Sequence variants of a nanobody against a DUF3846 domain-containing protein

The nanobody covered a patch of the target made of strands, a short helix and the loops between them. The patch was mixed in character: small and nonpolar residues lay beside lysines and an aspartate. The target was a DUF3846 domain-containing protein from Eubacteriales. All structures and binding outcomes here were computed from predicted interfaces; none has been measured.

Target sequence: MNEKITVLLVEPGKYPKPIEIEDTLEAMQEVVGGDIEEYMPFDDEVAIICNEEGKMNGSQLNRAVYSKDKQILDVIAGKFFIAYAPFESESFLSMPKDLMKKYEDKFRYPEKFYKTPAGVEAKAYKPVSKDMER

Starting nanobody sequence: QVQLVESGGGLVQAGGSLRLSCAASGSDPSLDYMGWYRQAPGKQRELVAAIIGPDITNYADSVKGRFTISRDNAKNTVYLQMNSLKPGDTAVYYCNLIAFDGDLGLLYWGQGTQVTVSS

A model of the two together, with the target as the first chain:
């Protein structure tokens, strides 16, 4: 069965974008570049699908995950995508339009990470690319 | 390059304690962002405890009050003190840290250390 789902791709240094992928383990592994790991830090029923990372040292930091008080709770390295993962489904599903927009806004800008006296900080920035919005 | 070496794992009875160590070597490791994760067979890797700033720590709910993360900057080492261990804490424990190559932040992982908690 060649079903496709629409997910939100988030890459270091880039704006996020909706992409279509086949609903297969192999397609998901191709996106993240290795074995996949599921991470669900949000109240919404969405999952971050990322590289398992135990096998890839030196992966570039991508996005931070923040608390309500805007403190960094975690930092995701490498490409990841976000898929709809309701409790009642054994499969990842296409992001509903409202969740797609919510997470596009949440991860809108790539982040640069800095070592500071207060620890590691992240700052959003607007990338310059011919493939990105002007 | 950064290398991380975990140690201190082993077999322990429920209710016991272990202290894990994660020693960092190489250029420019940041001990202000080091974390402990664990993965049991067939399960997702999960965050256990992390230092996310000089005075800021984060713990998984399942370990709060039982585990304590700390660091020794002189030894470039982060510790995880695990008390009141339960069989559900059985996993391979990994440490990670953020290091910088110029202005580029990079994530590094250790190879892991096995913790087995018997009833």

Residues are numbered sequentially along each chain, not by an antibody scheme. In the starting model, CDR3 made most of the contacts. Binder Phe100 lay against target Phe113, Tyr114, Lys115 and Val120, and Ile98 sat on target Leu61, Val75 and Val120. Gly105 and Leu107 paired through their backbones with target Leu61 and with Gly58 and Ser59. Asp103 formed a salt bridge with target Lys112. CDR1 and CDR2 covered target Gly119, Val120 and Ala118, and framework Tyr37 hydrogen-bonded to target Asp74. Each variant below was compared with the reference, meaning the best-scoring design up to that point. A variant that scored above it became the new reference; otherwise the reference stayed.

(1) The first variant carried P54L in CDR2 and G105N/Y108A in CDR3, and it scored far below the reference. In the reference, Pro54 touched target Ala118, Gly105 paired with the backbone of target Leu61, and Tyr108 covered target Asn57 and Gly58. None of the three new residues could be placed reliably in the model. Y108A removed an aromatic ring, a plausible part of the loss, but the three edits cannot be separated.

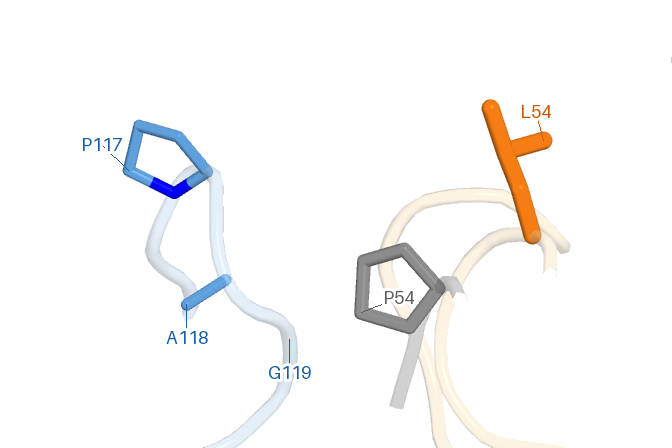
P54L, laid onto the earlier design's pose, near target Pro117, Ala118 and Gly119, with the old side chain gray, the new one orange and target residues blue. These views use one predicted model apiece and draw its polar contacts as dashes; the text follows the consensus of the predictions, so the two can differ.

(2) L104V/L106V changed two CDR3 leucines, and the variant scored far below the reference. Leu104 had rested on target Gln60 and Leu106 on target Gly58. The prediction settled on no dependable position for either valine. Valine is shorter than leucine, so reduced reach may have contributed; which edit mattered more is unknown.

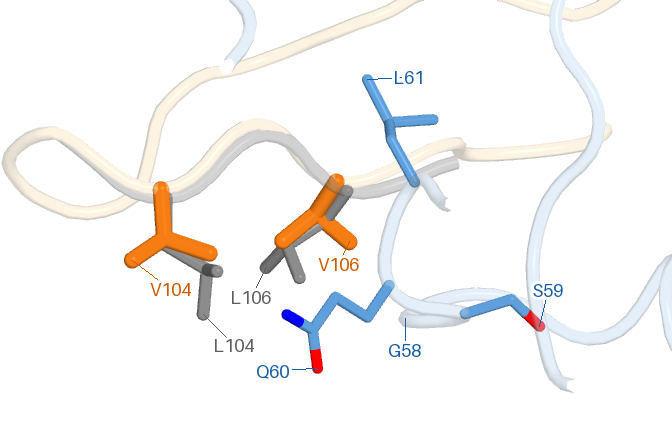
L104V/L106V near target Gly58, Ser59, Gln60 and Leu61.

(3) L106F was a single edit in CDR3, and its computed score fell below the reference. Phe106 covered more of the target than Leu106 had, reaching Ser59 and Gln60 as well as Gly58, and binder Tyr33 gained contacts with target Gly119 and Val120. Elsewhere, Asp103 lost its salt bridge with target Lys112, and Leu104 came away from target Gln60. The larger ring may have gained its contacts at the expense of its neighbors.

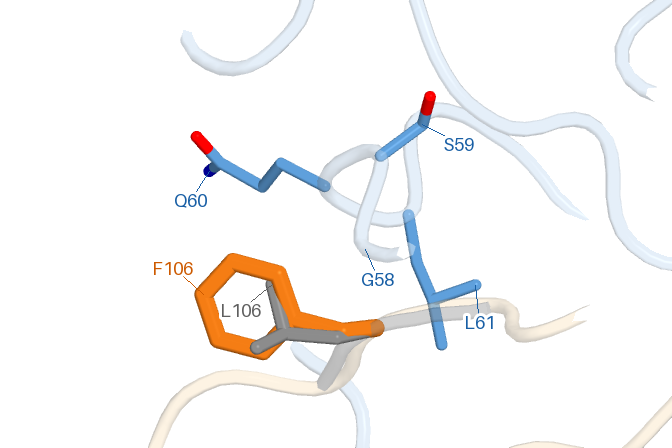
L106F near target Gly58, Ser59, Gln60 and Leu61.

(4) With F100L/L107W, also in CDR3, the variant scored far below the reference. Phe100 had filled a site lined by target Phe113, Tyr114, Lys115 and Val120. Leu107 had touched target Ala77 while its backbone paired with target Gly58 and Ser59. Neither replacement had a trustworthy placement. One edit removed an aromatic ring and the other added a bulky one, so either change of size could have been harmful.

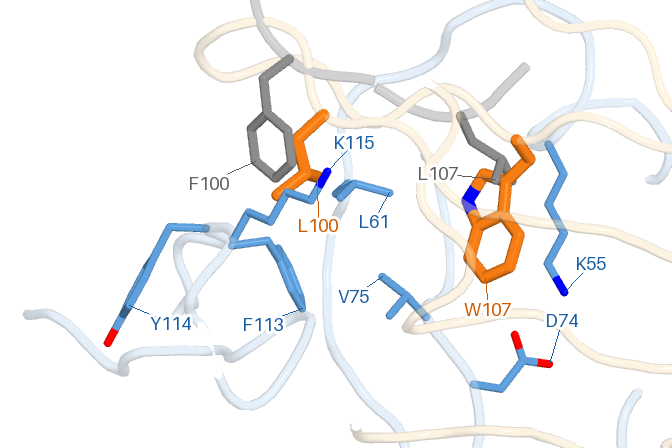
F100L/L107W near target residues including Leu61, Val75, Phe113, Tyr114 and Lys115.

(5) D28S replaced an acidic CDR1 residue with a small neutral one, and the variant scored below the reference. Neither Asp28 nor Ser28 held a lasting contact with the target in these models. The edit removed a negative charge, but the contacts do not explain the result.

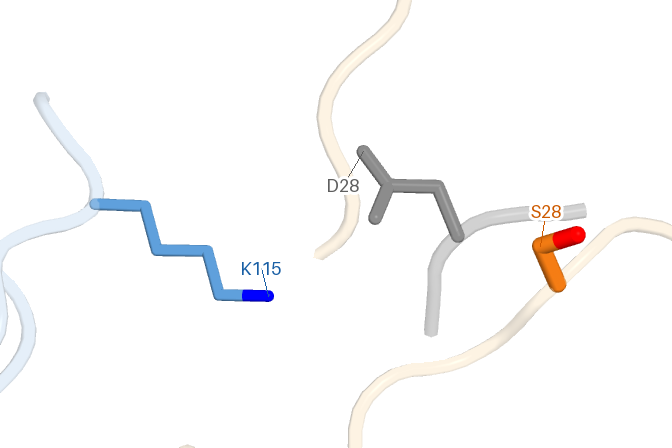
D28S near target Lys115.

(6) G53D placed an acidic side chain in CDR2, and the variant scored far below the reference. Gly53 had only grazed target Ala118 and Gly119, and Asp53 could not be positioned with confidence. Glycine has no side chain, so the added bulk and charge probably suited this close approach poorly.

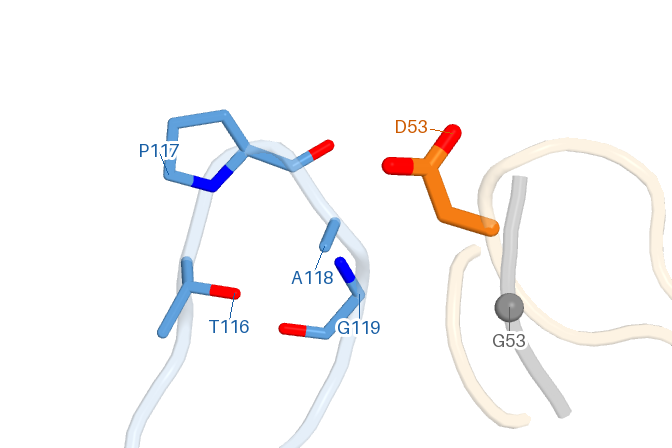
G53D, laid onto the earlier design's pose, near target Thr116, Pro117, Ala118 and Gly119.

(7) L104F enlarged a CDR3 side chain, and the variant scored far below the reference. Leu104 had lain on target Gln60; the model gave Phe104 no dependable location. An aromatic ring was perhaps too large here, although the missing placement leaves that untested.

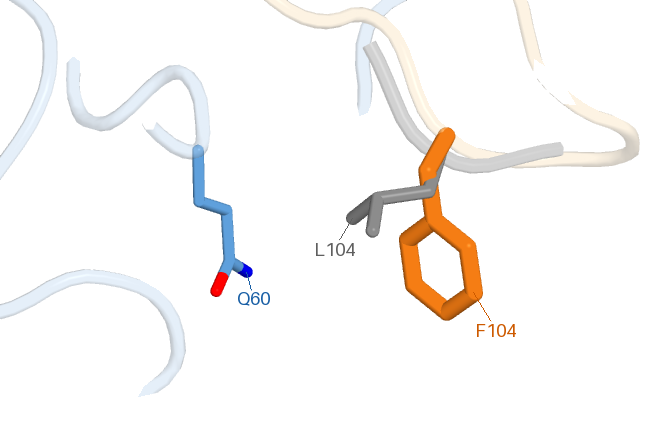
L104F near target Gln60.

(8) D32W/L107M combined one edit in CDR1 with one in CDR3, and the variant scored above the reference. Asp32 had touched only target Gly119, whereas Trp32 also covered target Lys115. Met107 kept the backbone hydrogen bonds to target Gly58 and Ser59, stayed on target Ala77, and added Leu61 and Val75. Tyr33 gained a hydrogen bond to the backbone of target Val75. Greater nonpolar contact probably favored the pair, but their shares are unresolved. Both edits were carried forward in the new reference.

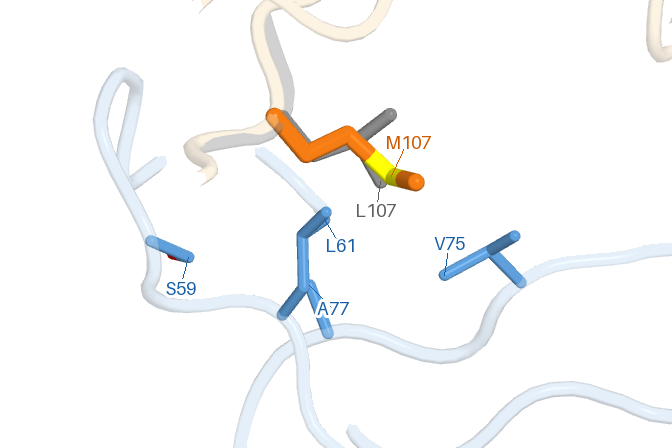
L107M near target Ser59, Leu61, Val75 and Ala77.

(9) L104S/G105L altered neighboring CDR3 positions, and the variant scored far below the reference. The change removed Leu104 from target Gln60 and put a side chain on Gly105, whose backbone had paired with target Leu61. Both new residues lacked a reliable modelled position. Serine offers less nonpolar surface than leucine, one possible cost, though the effects of the two edits remain entangled.

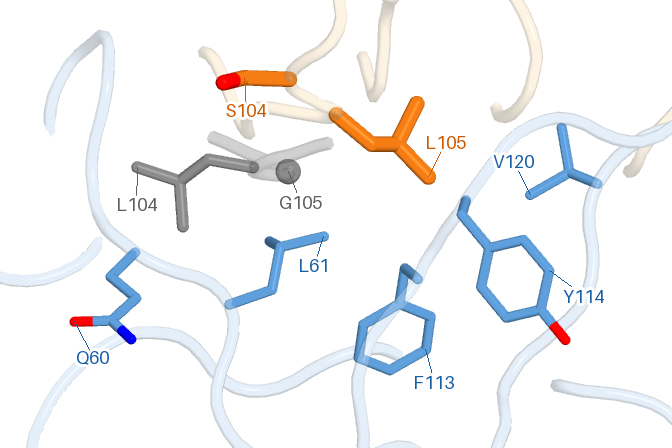
L104S/G105L near target residues including Gln60, Leu61, Phe113 and Val120.

(10) Y33N/M34T in CDR1 was joined by L106F in CDR3, and the variant scored far below the reference. Tyr33 had hydrogen-bonded to target Asp74 and to the backbone of Val75, while also covering Asp74, Val75 and Val120. Asn33 kept only Val120. Residue 34 had no steady target contact before or after, and Phe106 added Gln60 to Gly58 as Leu104 lost Gln60. Loss of the large tyrosine side chain is a likely contributor, not an isolated cause.

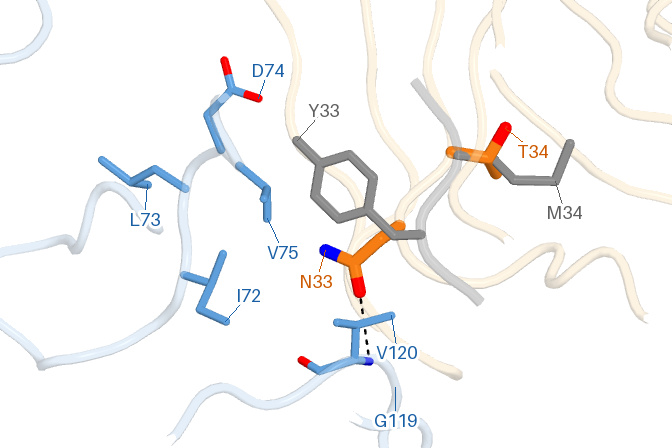
Y33N/M34T near target residues including Ile72, Asp74, Val75 and Val120.

(11) I52N/P54E in CDR2 was combined with L106F in CDR3, and the variant scored below the reference. Ile52 had touched target Ile72; Asn52 moved to Ala118. Glu54 kept Ala118 and added Pro117, and Phe106 reached Gly58, Ser59 and Gln60. Against these gains, the reference's salt bridge between Asp28 and target Lys115 disappeared, as did Trp32's contact with Gly119 and Tyr33's hydrogen bond to the backbone of Val75. The lost polar contacts may have weighed against the variant, but no single edit can be blamed.

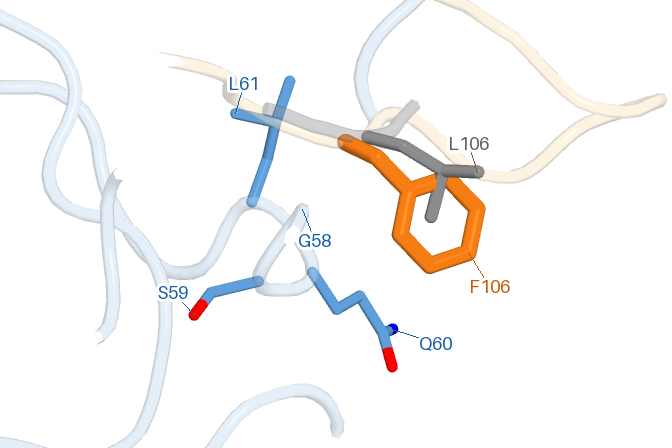
L106F near target Gly58, Ser59, Gln60 and Leu61.

(12) L106F was then made alone on the reference carrying Trp32 and Met107, and it scored below that reference. Phe106 again spread from target Gly58 to Ser59 and Gln60, and Leu104 again lost Gln60. As before, the ring may have displaced its neighbor, so the wider contact brought no predicted benefit by itself.

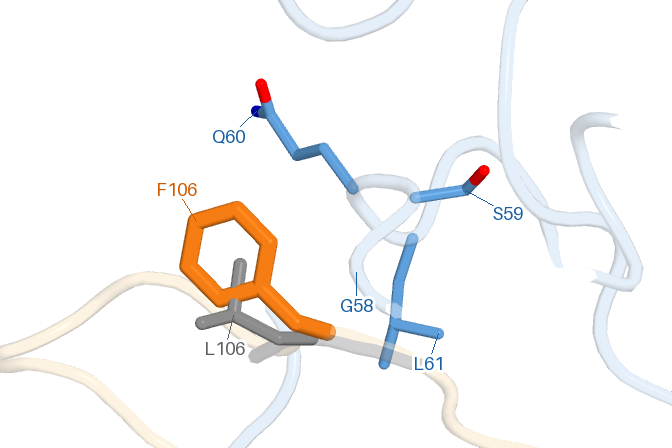
L106F, on the later reference, near target Gly58, Ser59, Gln60 and Leu61.

(13) I52N, a single CDR2 edit, scored above the reference. Ile52 had rested on target Ile72. Asn52 instead lay against target Gly119 and Val120, and its side chain hydrogen-bonded to the backbone of Val120. The salt bridge from Asp28 to target Lys115 and Tyr33's hydrogen bond to the backbone of Val75 were both lost. Asparagine's polar side chain can form a hydrogen bond that isoleucine's cannot, which may have outweighed those losses. Asn52 was carried forward.

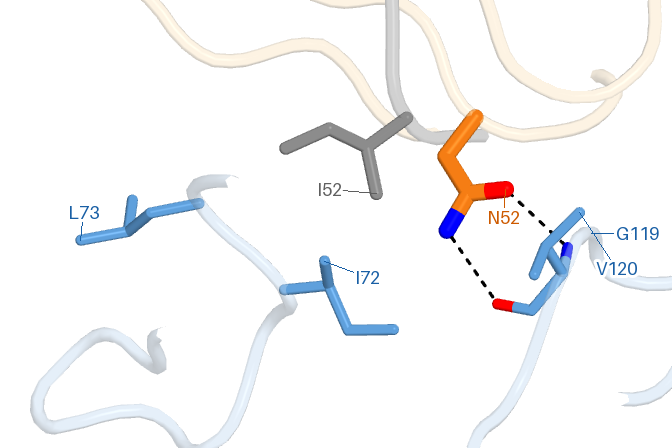
I52N near target Ile72, Leu73, Gly119 and Val120.

(14) M34T in CDR1 was joined by L104I/L106F in CDR3, and the variant scored above the reference. Residue 34 again lacked a steady target contact. Ile104 stayed on target Gln60, as Leu104 had, while Phe106 widened its contact from Gly58 to Ser59 and Gln60. Ser30 gained a hydrogen bond to target Lys115, but several peripheral contacts from Gln44, Asn58 and Trp109 were lost. Phe106 and Ile104 together gave a broad nonpolar surface, which may have helped; the credit cannot be divided among the edits. All three entered the new reference.

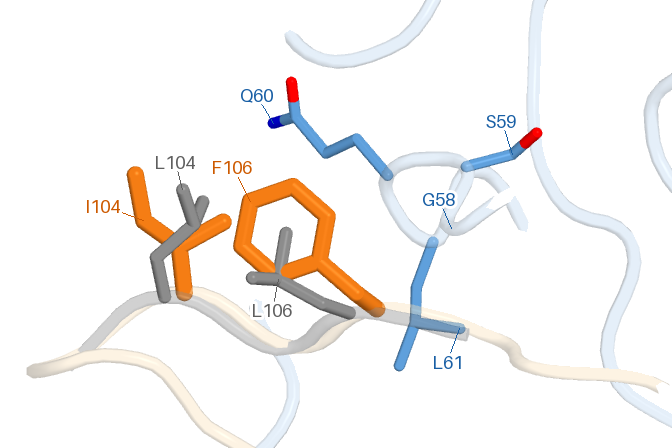
L104I/L106F near target Gly58, Ser59, Gln60 and Leu61.

(15) N52S/G53L in CDR2 was combined with D103S in CDR3, and the variant scored far below the reference. Asn52 had held target Gly119 and Val120, Gly53 had skimmed Ala118 and Gly119, and Asp103 had lain against Lys112. The model fixed none of the replacements with confidence. D103S removed a negative charge facing a lysine, one plausible cost among three inseparable edits.

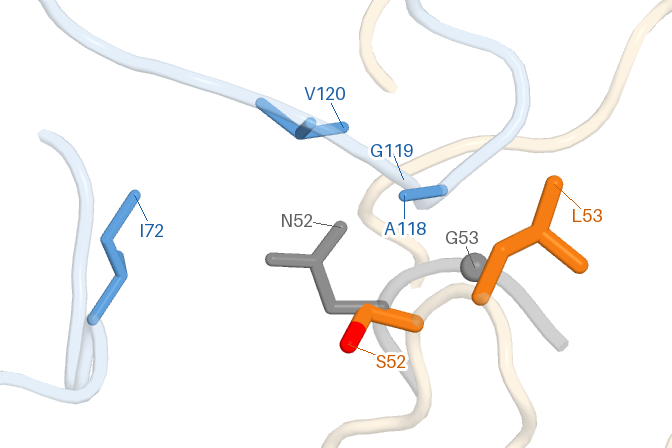
N52S/G53L near target Ile72, Ala118, Gly119 and Val120.

(16) S30D, G53M and F100L formed one variant spanning all three CDRs, and it scored far below the reference. Asp30 replaced a hydrogen bond to target Lys115 with a salt bridge, and Met53 lay on Gly119. Leu100 kept Phe113, Tyr114 and Lys115 but lost Val120. Trp32 lost its hydrogen bond to the backbone of Thr116 and its contact with Pro117, while binder Arg45 came close to the like-charged target Lys55. Losing the ring at position 100 may have mattered, but the contacts do not account clearly for so large a drop.

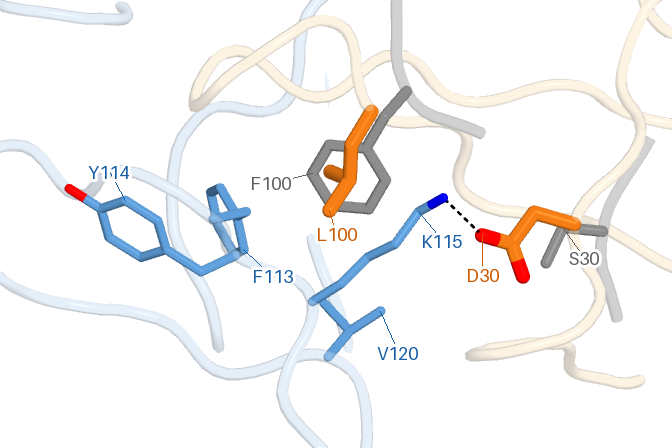
S30D/F100L near target Phe113, Tyr114, Lys115 and Val120.

(17) N52D in CDR2 was paired with Y108L in CDR3, and the variant scored far below the reference. Asn52 had contacted target Gly119 and Val120 and hydrogen-bonded to the backbone of Val120; Tyr108 had covered Gly58. Neither new residue was placed dependably. Asp52 brought a negative charge to a position where neutral asparagine had fitted, a possible drawback that cannot be separated from the loss of the tyrosine.

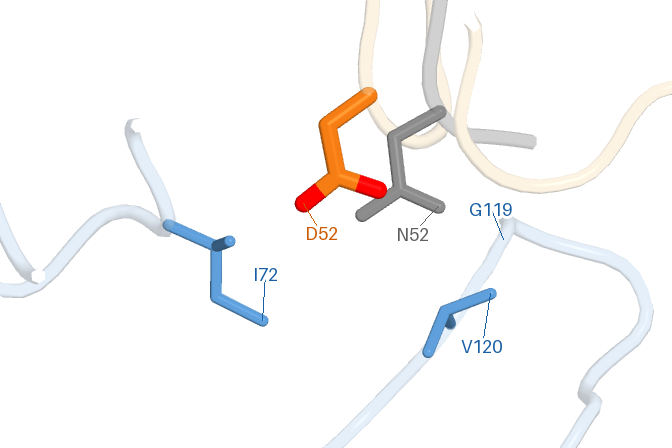
N52D near target Ile72, Gly119 and Val120.

The best design was therefore the variant from paragraph 14, which carried D32W, M34T, I52N, L104I, L106F and L107M relative to the start. It scored far above the starting design, and its interface was predicted with confidence.

Final nanobody sequence: QVQLVESGGGLVQAGGSLRLSCAASGSDPSLWYTGWYRQAPGKQRELVAAINGPDITNYADSVKGRFTISRDNAKNTVYLQMNSLKPGDTAVYYCNLIAFDGDIGFMYWGQGTQVTVSS

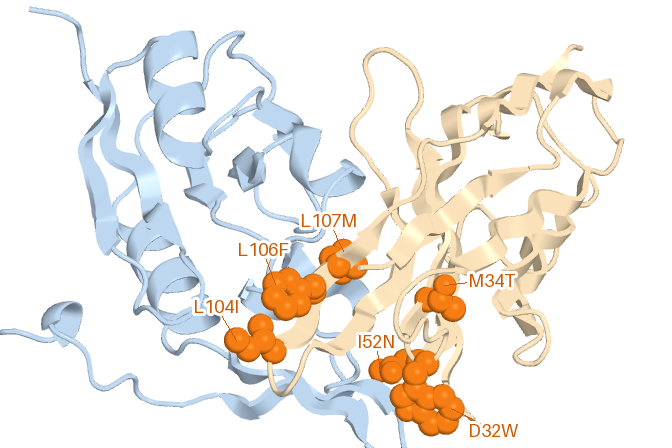
The whole final complex, with the target pale blue, the binder pale orange, and the side chains that differ from the start shown as orange spheres.

What this target wants from a binder, as far as the predictions favor it, is a closely fitted CDR3 supported by CDR1 and CDR2. At position 107, a flexible nonpolar side chain suited target Leu61, Val75 and Ala77; methionine did well alongside Trp32, whereas tryptophan appeared only in a poor combination. Phenylalanine at 100 looked worth keeping against Phe113, Tyr114 and Lys115, since both variants with leucine scored far lower, though always with other edits. Position 104 favored leucine or isoleucine over Gln60, and phenylalanine alone was strongly disfavored. At 106, phenylalanine scored lower alone but belonged to the best design with Ile104 and Thr34, so its value appeared to depend on context.

Around Gly119 and Val120, the predictions favored asparagine at 52, the clearest single gain, and tryptophan at 32 within its successful pair. Glycine at 53 should be kept: aspartate alone was strongly disfavored, and leucine and methionine occurred only in poor combinations. Gly105, Tyr33, Asp103 and Tyr108 also merit caution, although their replacements were never tested alone. The broader lesson is to match size and polarity locally, and not to assume that more contacts mean a better predicted binder.